# Side-chain changes in a minibinder for 3-hydroxyacyl-CoA dehydrogenase

The starting design is a 94-residue minibinder whose first helix lies across a sheet of its target, 3-hydroxyacyl-CoA dehydrogenase from Actinoplanes. Its seventh strand pairs with the sheet's edge, and its tail reaches a target helix.

Target sequence: MGASGDAKLAVKRFVRMCVEVLNGYRPAAHLRRLTLPAEAAEVVAEGLAGARRVAEMRRSRRGGDRRLQRAAPVAVLKVHLCEPRTGAVEVAVALVTGERTWAMALRLELHKDAWCATTLRLI

Starting binder: MKVNLEDLPWEIEKSGNTYFIKLPKDFTFIFLAGLIAAAFSFYKQYFPLEENDVKNVIVETPKRTWRLKVEKKDGKLHVENEEGEVLIFEELKF

Structure prediction before any mutation:
Amino acid sequence: MGASGDAKLAVKRFVRMCVEVLNGYRPAAHLRRLTLPAEAAEVVAEGLAGARRVAEMRRSRRGGDRRLQRAAPVAVLKVHLCEPRTGAVEVAVALVTGERTWAMALRLELHKDAWCATTLRLI
Amino acid sequence: MKVNLEDLPWEIEKSGNTYFIKLPKDFTFIFLAGLIAAAFSFYKQYFPLEENDVKNVIVETPKRTWRLKVEKKDGKLHVENEEGEVLIFEELKF
């Protein structure tokens, strides 16, 4: 039994926003819009930390020679999800930034007919 | 044999069908299973997993050692802990 279509759409929406945050195209505070209020501060903080990590990776790729750097934005390689019970989905996302690969783990829960992020961790 | 994957913050050692992974932080089973599923999805040269293969994954964290089984069935990744709890991951086209 696979994850519901509504859960998959919610995952796509949240992952897309996360990638925009990581790339600096969107403030990390916007993650609150898709996040359970009680968890929003931690999710926003993780998004902000992720955006800083991406900036460091892109700076390291530049090496101080400015003419070499058109660092590739963060891209999604794969998304894997698991719905261990009705109303909860766990998501593993592989990301790439230039030559560096890393991962993002997140959880969404269904609350009053809305899928809300509850956890975001970057690895 | 140790495999140094500089693109990951993980210390990984492979011996046959067993992977030894050392992580600097503790995670819940669900988050750990997701990270392991990601590894088997992206680094197929280092983490080969064909349909019906079973791999043992031993993850050392600061507070405990996790003993996990990873298996691919019907194109989905099954991650089982030592208590018999199974999480099944499917790929979402993005």
């Amino acid at each position: 039994m696979g994850a519901s279509g509504d859960a998959k759409l919610a995952v796509k929406r949240f992952v897309r926003m996360c990638v925009e945050v990581l790339n600096g195209y969107r403030p990390a505070a916007h993650l609150r819009r898709l996040t359970l209020p009680a968890e929003a501060a931690e999710v926003v903080a993780e998004g902000l930390a992720g955006a800083r990590r991406v900036a460091e990776m892109r700076r390291s790729r530049r090496g101080g020679d400015r003419r070499l750097q058109r660092a590739a934005p963060v891209a999604v390689l794969k998304v894997h999800l698991c719905e261990p019970r009705t109303g909860a989905v766990e998501v593993a996302v592989a990301l790439v930034t230039g030559e560096r690969t890393w991962a993002m783990a997140l959880r969404l829960e269904l609350h009053k007919d809305a899928w809300c992020a509850t956890t975001l961790r970057l690895i | 044999m140790k495999v140094n994957l500089e693109d990951l913050p993980w210390e990984i050692e492979k011996s046959g069908n067993t992977y030894f992974i050392k992580l600097p932080k503790d995670f819940t089973f669900i988050f750990l299973a997701g990270l392991i599923a990601a590894a088997f999805s992206f680094y197929k040269q280092y983490f080969p997993l064909e349909e019906n293969d079973v791999k043992n994954v031993i993850v050392e964290t600061p507070k405990r050692t996790w003993r996990l089984k990873v298996e691919k069935k019907d194109g989905k990744l099954h991650v089982e802990n030592e208590e018999g709890e199974v999480l099944i991951f499917e790929e979402l086209k993005f």

All structures and binding outcomes here are computer predictions, not measurements. Each trial alters the parent, meaning the best design so far.

## Trial 1

What does I88Y do in the binder's seventh strand?

It scores about level with the parent and is not kept. Either residue only grazes target L81 and C82, so the ring apparently has little to grip.

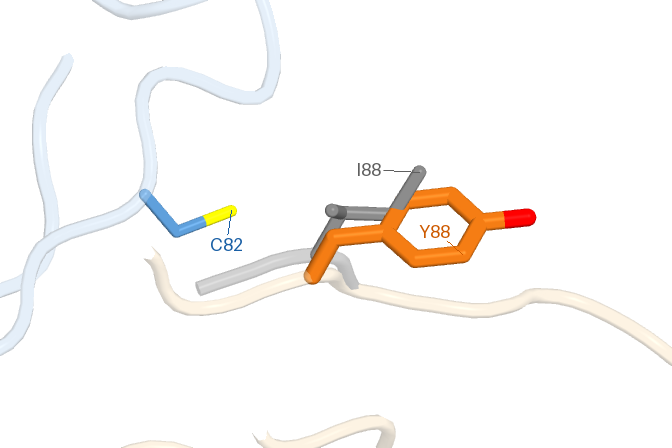
I88Y near target C82, with the old side chain gray, the new one orange and the target blue. Dashes in these pictures mark polar contacts in a single prediction; the text follows the consensus of the predictions, so the two can differ.

## Trial 2

How does F31E in the first helix fare alongside I88R?

The predicted effect is positive, and both changes carry forward. Binder F31 lay against target A105, L106 and T119; E31 keeps A105 and forms a salt bridge with target R121. Binder R88 remains peripheral. The new charge pair is the likelier cause, though neither change is tested alone.

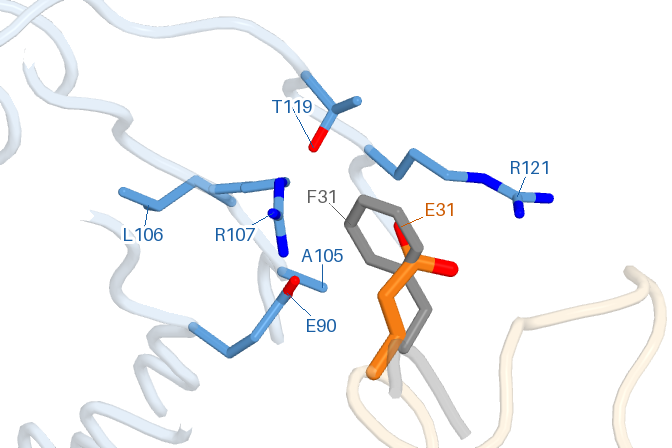
F31E among target A105, L106, T119 and R121.

## Trial 3

What follows from A38L, also in the first helix?

It comes out ahead in the prediction and is kept. Alanine scarcely reached target H80, whereas leucine meets K78, H80, A92, V93 and A94. The larger nonpolar side chain probably fills vacant space over these two target strands.

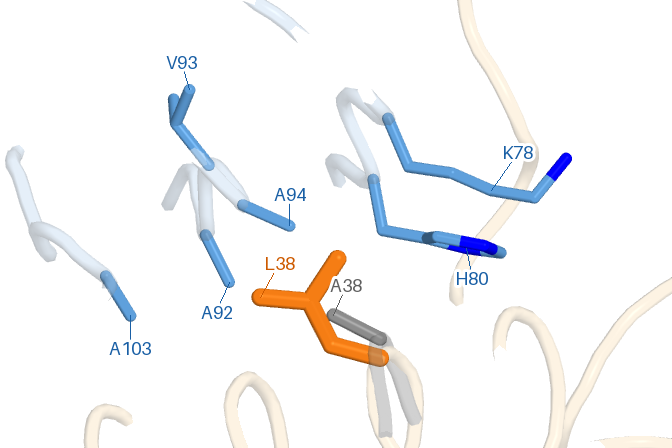
A38L beside target K78, H80, A92, V93 and A94.

## Trial 4

How does the loop change D7G compare?

The result is a predicted gain, and G7 joins the parent. Salt bridges to target R53 and R100 give way to a backbone-to-backbone hydrogen bond with target T101, which neighboring binder E6 now bonds as well. Glycine's flexibility may let the loop settle closer, outweighing the lost charge pairs.

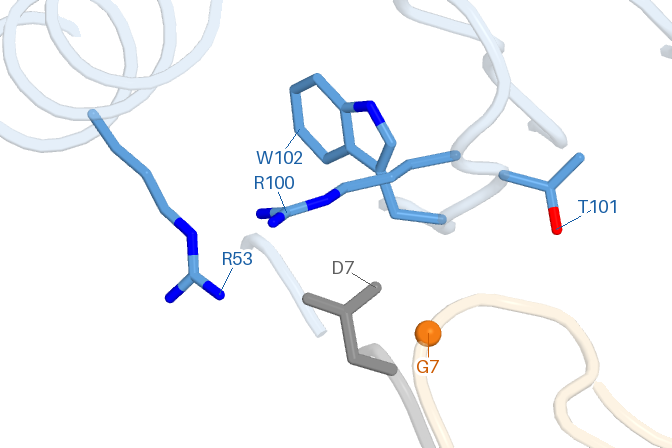
D7G with target R53, R100, T101 and W102.

## Trial 5

What happens with L77N and E90V, in the binder's sixth and seventh strands?

The pair scores below the parent and is dropped. Asparagine largely gives up leucine's contact with target H80. Valine retains the backbone bond to target L81 but loses the salt bridge to target K8. Binder E6 and G7 also lose their bonds to target T101, so several losses could contribute.

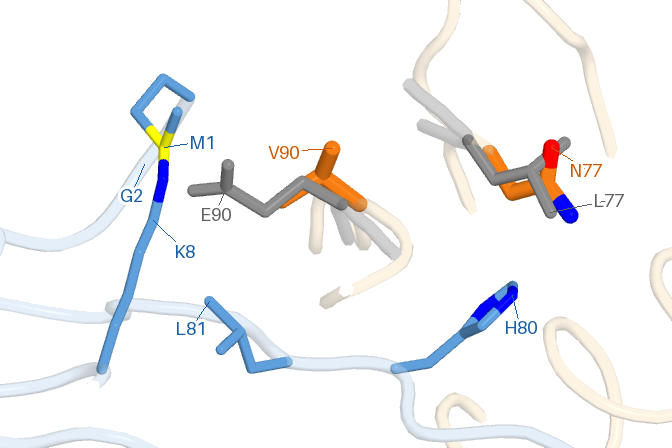
L77N and E90V with target K8, H80 and L81.

## Trial 6

Where does E91Y, in the seventh strand, rank?

Its predicted effect is negative, so E91 stays. Tyrosine still rests against target K78 but cannot replace glutamate's salt bridge, suggesting that charge matters beside this lysine.

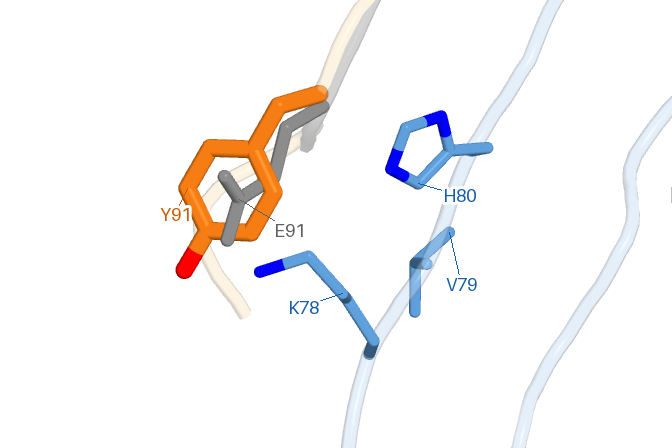
E91Y near target K78, V79 and H80.

## Trial 7

What comes of combining the binder's loop change E6D with E90F?

The combination is a predicted loss and is set aside. Aspartate keeps the backbone bond to target T101 and adds contact with W102 and A103. Phenylalanine touches target K8 without pairing with its charge. That missing salt bridge may be responsible, but the changes are not separated.

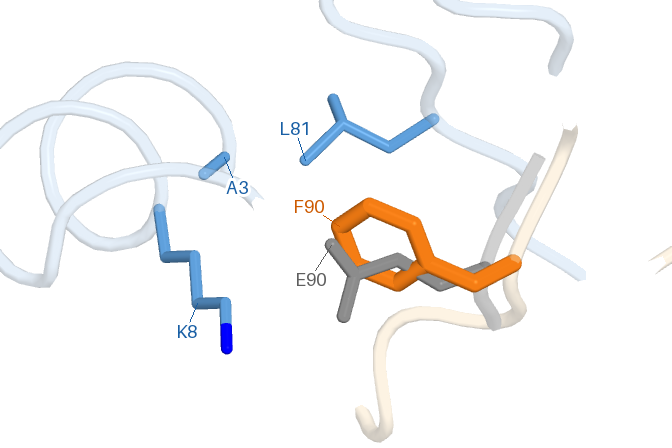
E90F beside target A3, K8 and L81.

## Trial 8

What about E6L at that same loop position?

It scores far above the parent and replaces it. Leucine preserves the backbone bond to target T101 and reaches target A94. A nonpolar side chain plausibly suits this patch better than a carboxylate, which is costly to shield from water.

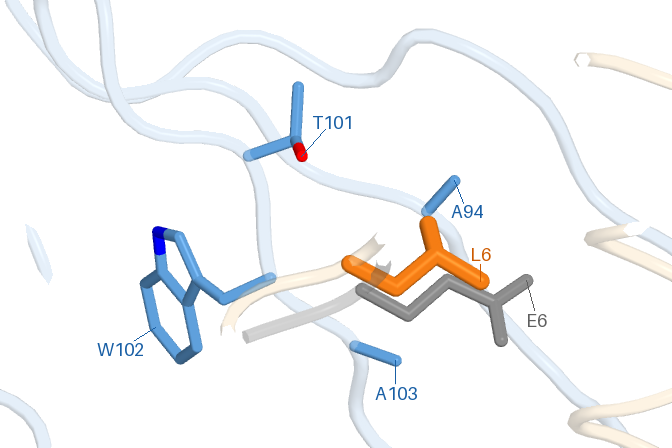
E6L with target A94, T101, W102 and A103.

## Trial 9

How does A37L fare in the first helix?

It comes out behind in the prediction, and alanine stays. Alanine brushed target H80, but leucine finds no lasting partner, and binder L38 loses its own H80 contact. The added bulk may disturb the helix's seating.

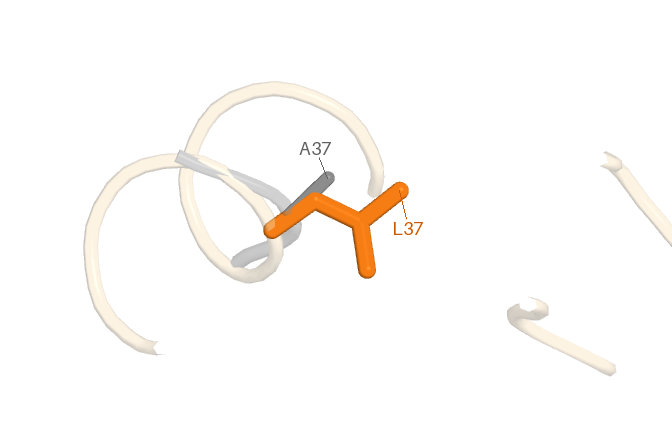
A37L, with no target residue near enough to draw.

## Trial 10

What is the effect of L6F in the binder loop?

The prediction hardly moves, so L6 remains. The ring keeps the contacts with target A94 and T101 and adds W102 and A103, while binder L38 loses touch with target K78. Either hydrophobic residue seems to serve.

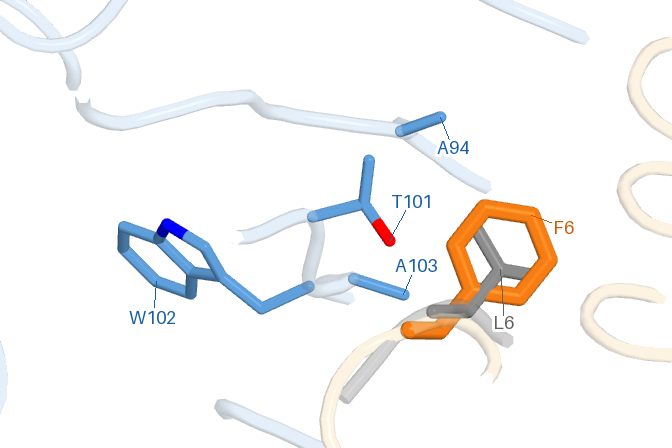
L6F among target A94, T101, W102 and A103.

## Trial 11

How does F42L in the first helix compare?

It brings a predicted gain and is adopted. Both side chains lie against target L77 and K78, while target H80 gains contact with binder E91 and loses it with binder S41. These contacts do not clearly explain the gain.

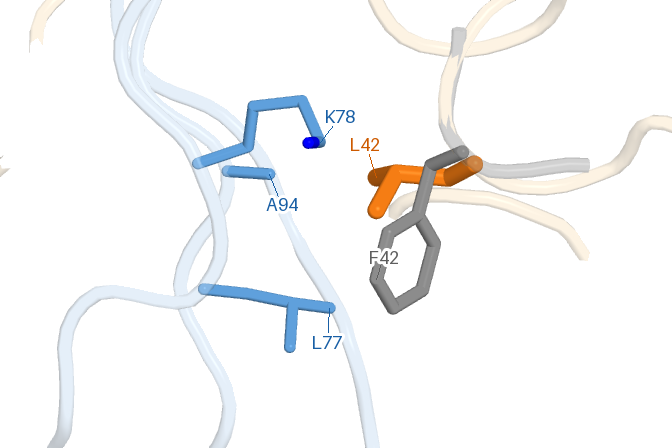
F42L near target L77, K78 and A94.

## Trial 12

What does R88K do in the seventh strand?

The predicted effect is neutral, leaving R88 in place. Both positive side chains merely skim target L81 and C82, consistent with a position that contributes little.

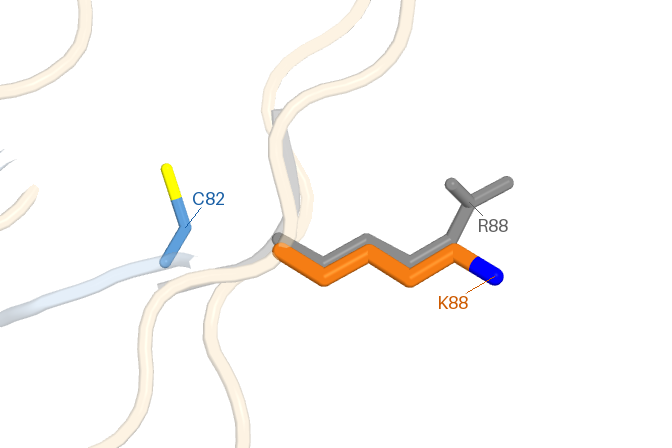
R88K beside target C82.

## Trial 13

What happens when I30H in the first helix accompanies R88V?

The variant roughly ties with the parent, and neither change is kept. Histidine maintains contact with the target's E90 and adds a hydrogen bond to it, while valine stays peripheral. Binder L6 and Y43 lose hydrogen bonds to target T101, perhaps offsetting the new one.

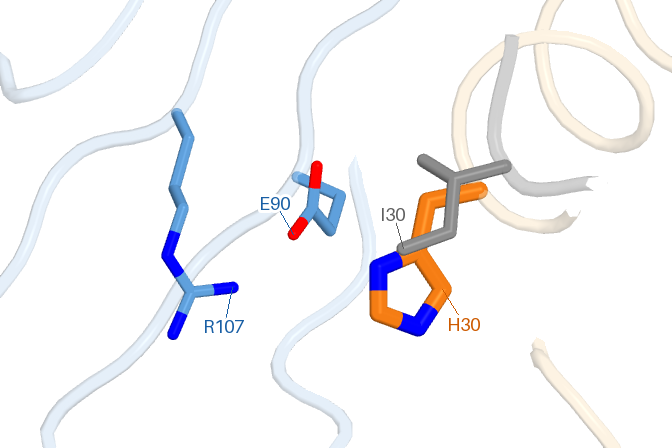
I30H with target E90 and R107.

## Trial 14

Where does L38Y, in the first helix, rank?

It scores far below the parent and is discarded. Tyrosine touches the same target residues as leucine and even adds hydrogen bonding to their backbone, so the contacts alone do not explain the drop. Its rigid ring may crowd the site, or its hydroxyl may be costly to bury. Binder L87 also loses contact with target P84.

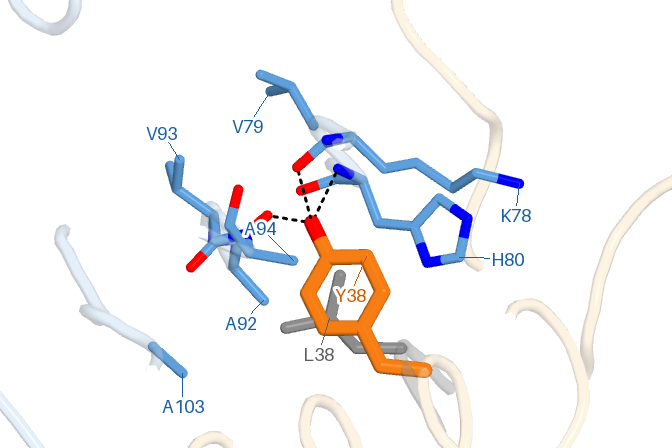
L38Y among target K78, H80, A92, V93 and A94.

## Trial 15

What follows from F89W in the seventh strand?

The prediction is essentially unchanged, so F89 stays. Tryptophan covers target H80, L81 and C82 as phenylalanine did and extends to target E90 and V91, while binder E91 loses its H80 contact. The wider reach brings no evident benefit.

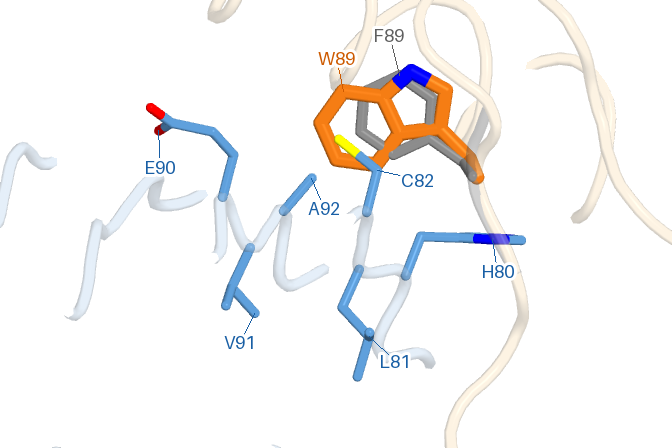
F89W with target H80, L81, C82, E90 and V91.

## Trial 16

How do L6N in the binder loop and E90W in the seventh strand fare together?

They come out behind in the prediction, and the parent stands. Asparagine keeps the backbone bond to target T101 and touches W102, but puts a polar group where nonpolar ones scored best. Tryptophan reaches target G2 and A3 while giving up the K8 salt bridge. Either change could account for the loss.

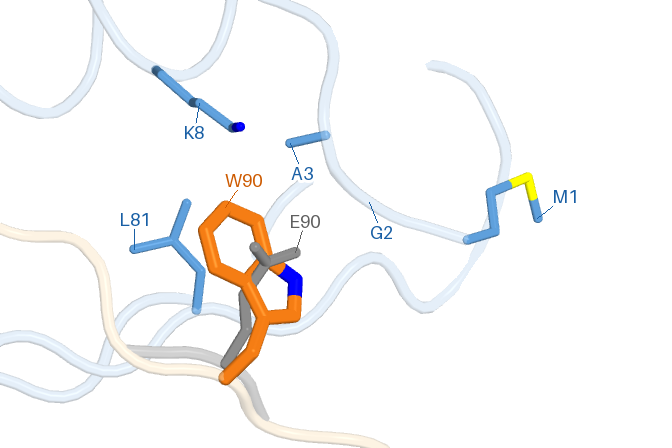
E90W near target G2, A3, K8 and L81.

## What the predictions favor

The best design carries E6L, D7G, F31E, A38L, F42L and I88R. It scores far above the start, and its interface is predicted with confidence.

Final binder: MKVNLLGLPWEIEKSGNTYFIKLPKDFTFIELAGLIALAFSLYKQYFPLEENDVKNVIVETPKRTWRLKVEKKDGKLHVENEEGEVLRFEELKF

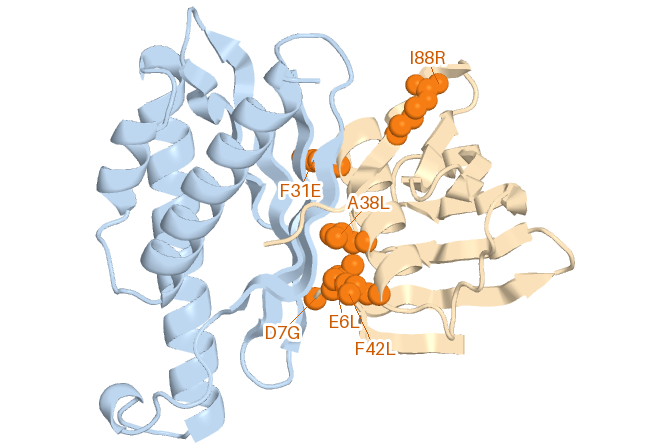
The final complex, with the target pale blue, the binder pale orange and side chains that differ from the start as orange spheres.

Along the binder's first helix, the predictions favor leucine at 38 and 42 over the target sheet, a small residue at 37, and probably glutamate at 31 opposite target R121. In the loop beside target T101, they favor a hydrophobic residue at 6 and glycine at 7.

On the binder's seventh strand, either tested aromatic serves at 89, and 88 is tolerant. Glutamate is favored at 91 for target K78, and probably at 90 for target K8, although 90 is only changed alongside other positions. Binder L92 and F94, never varied, nestle between the target's helix and strand edge.

The predictions argue against tyrosine at binder position 38, added bulk at 37, polar residues at 6, and trading the strand's salt bridges for uncharged contact.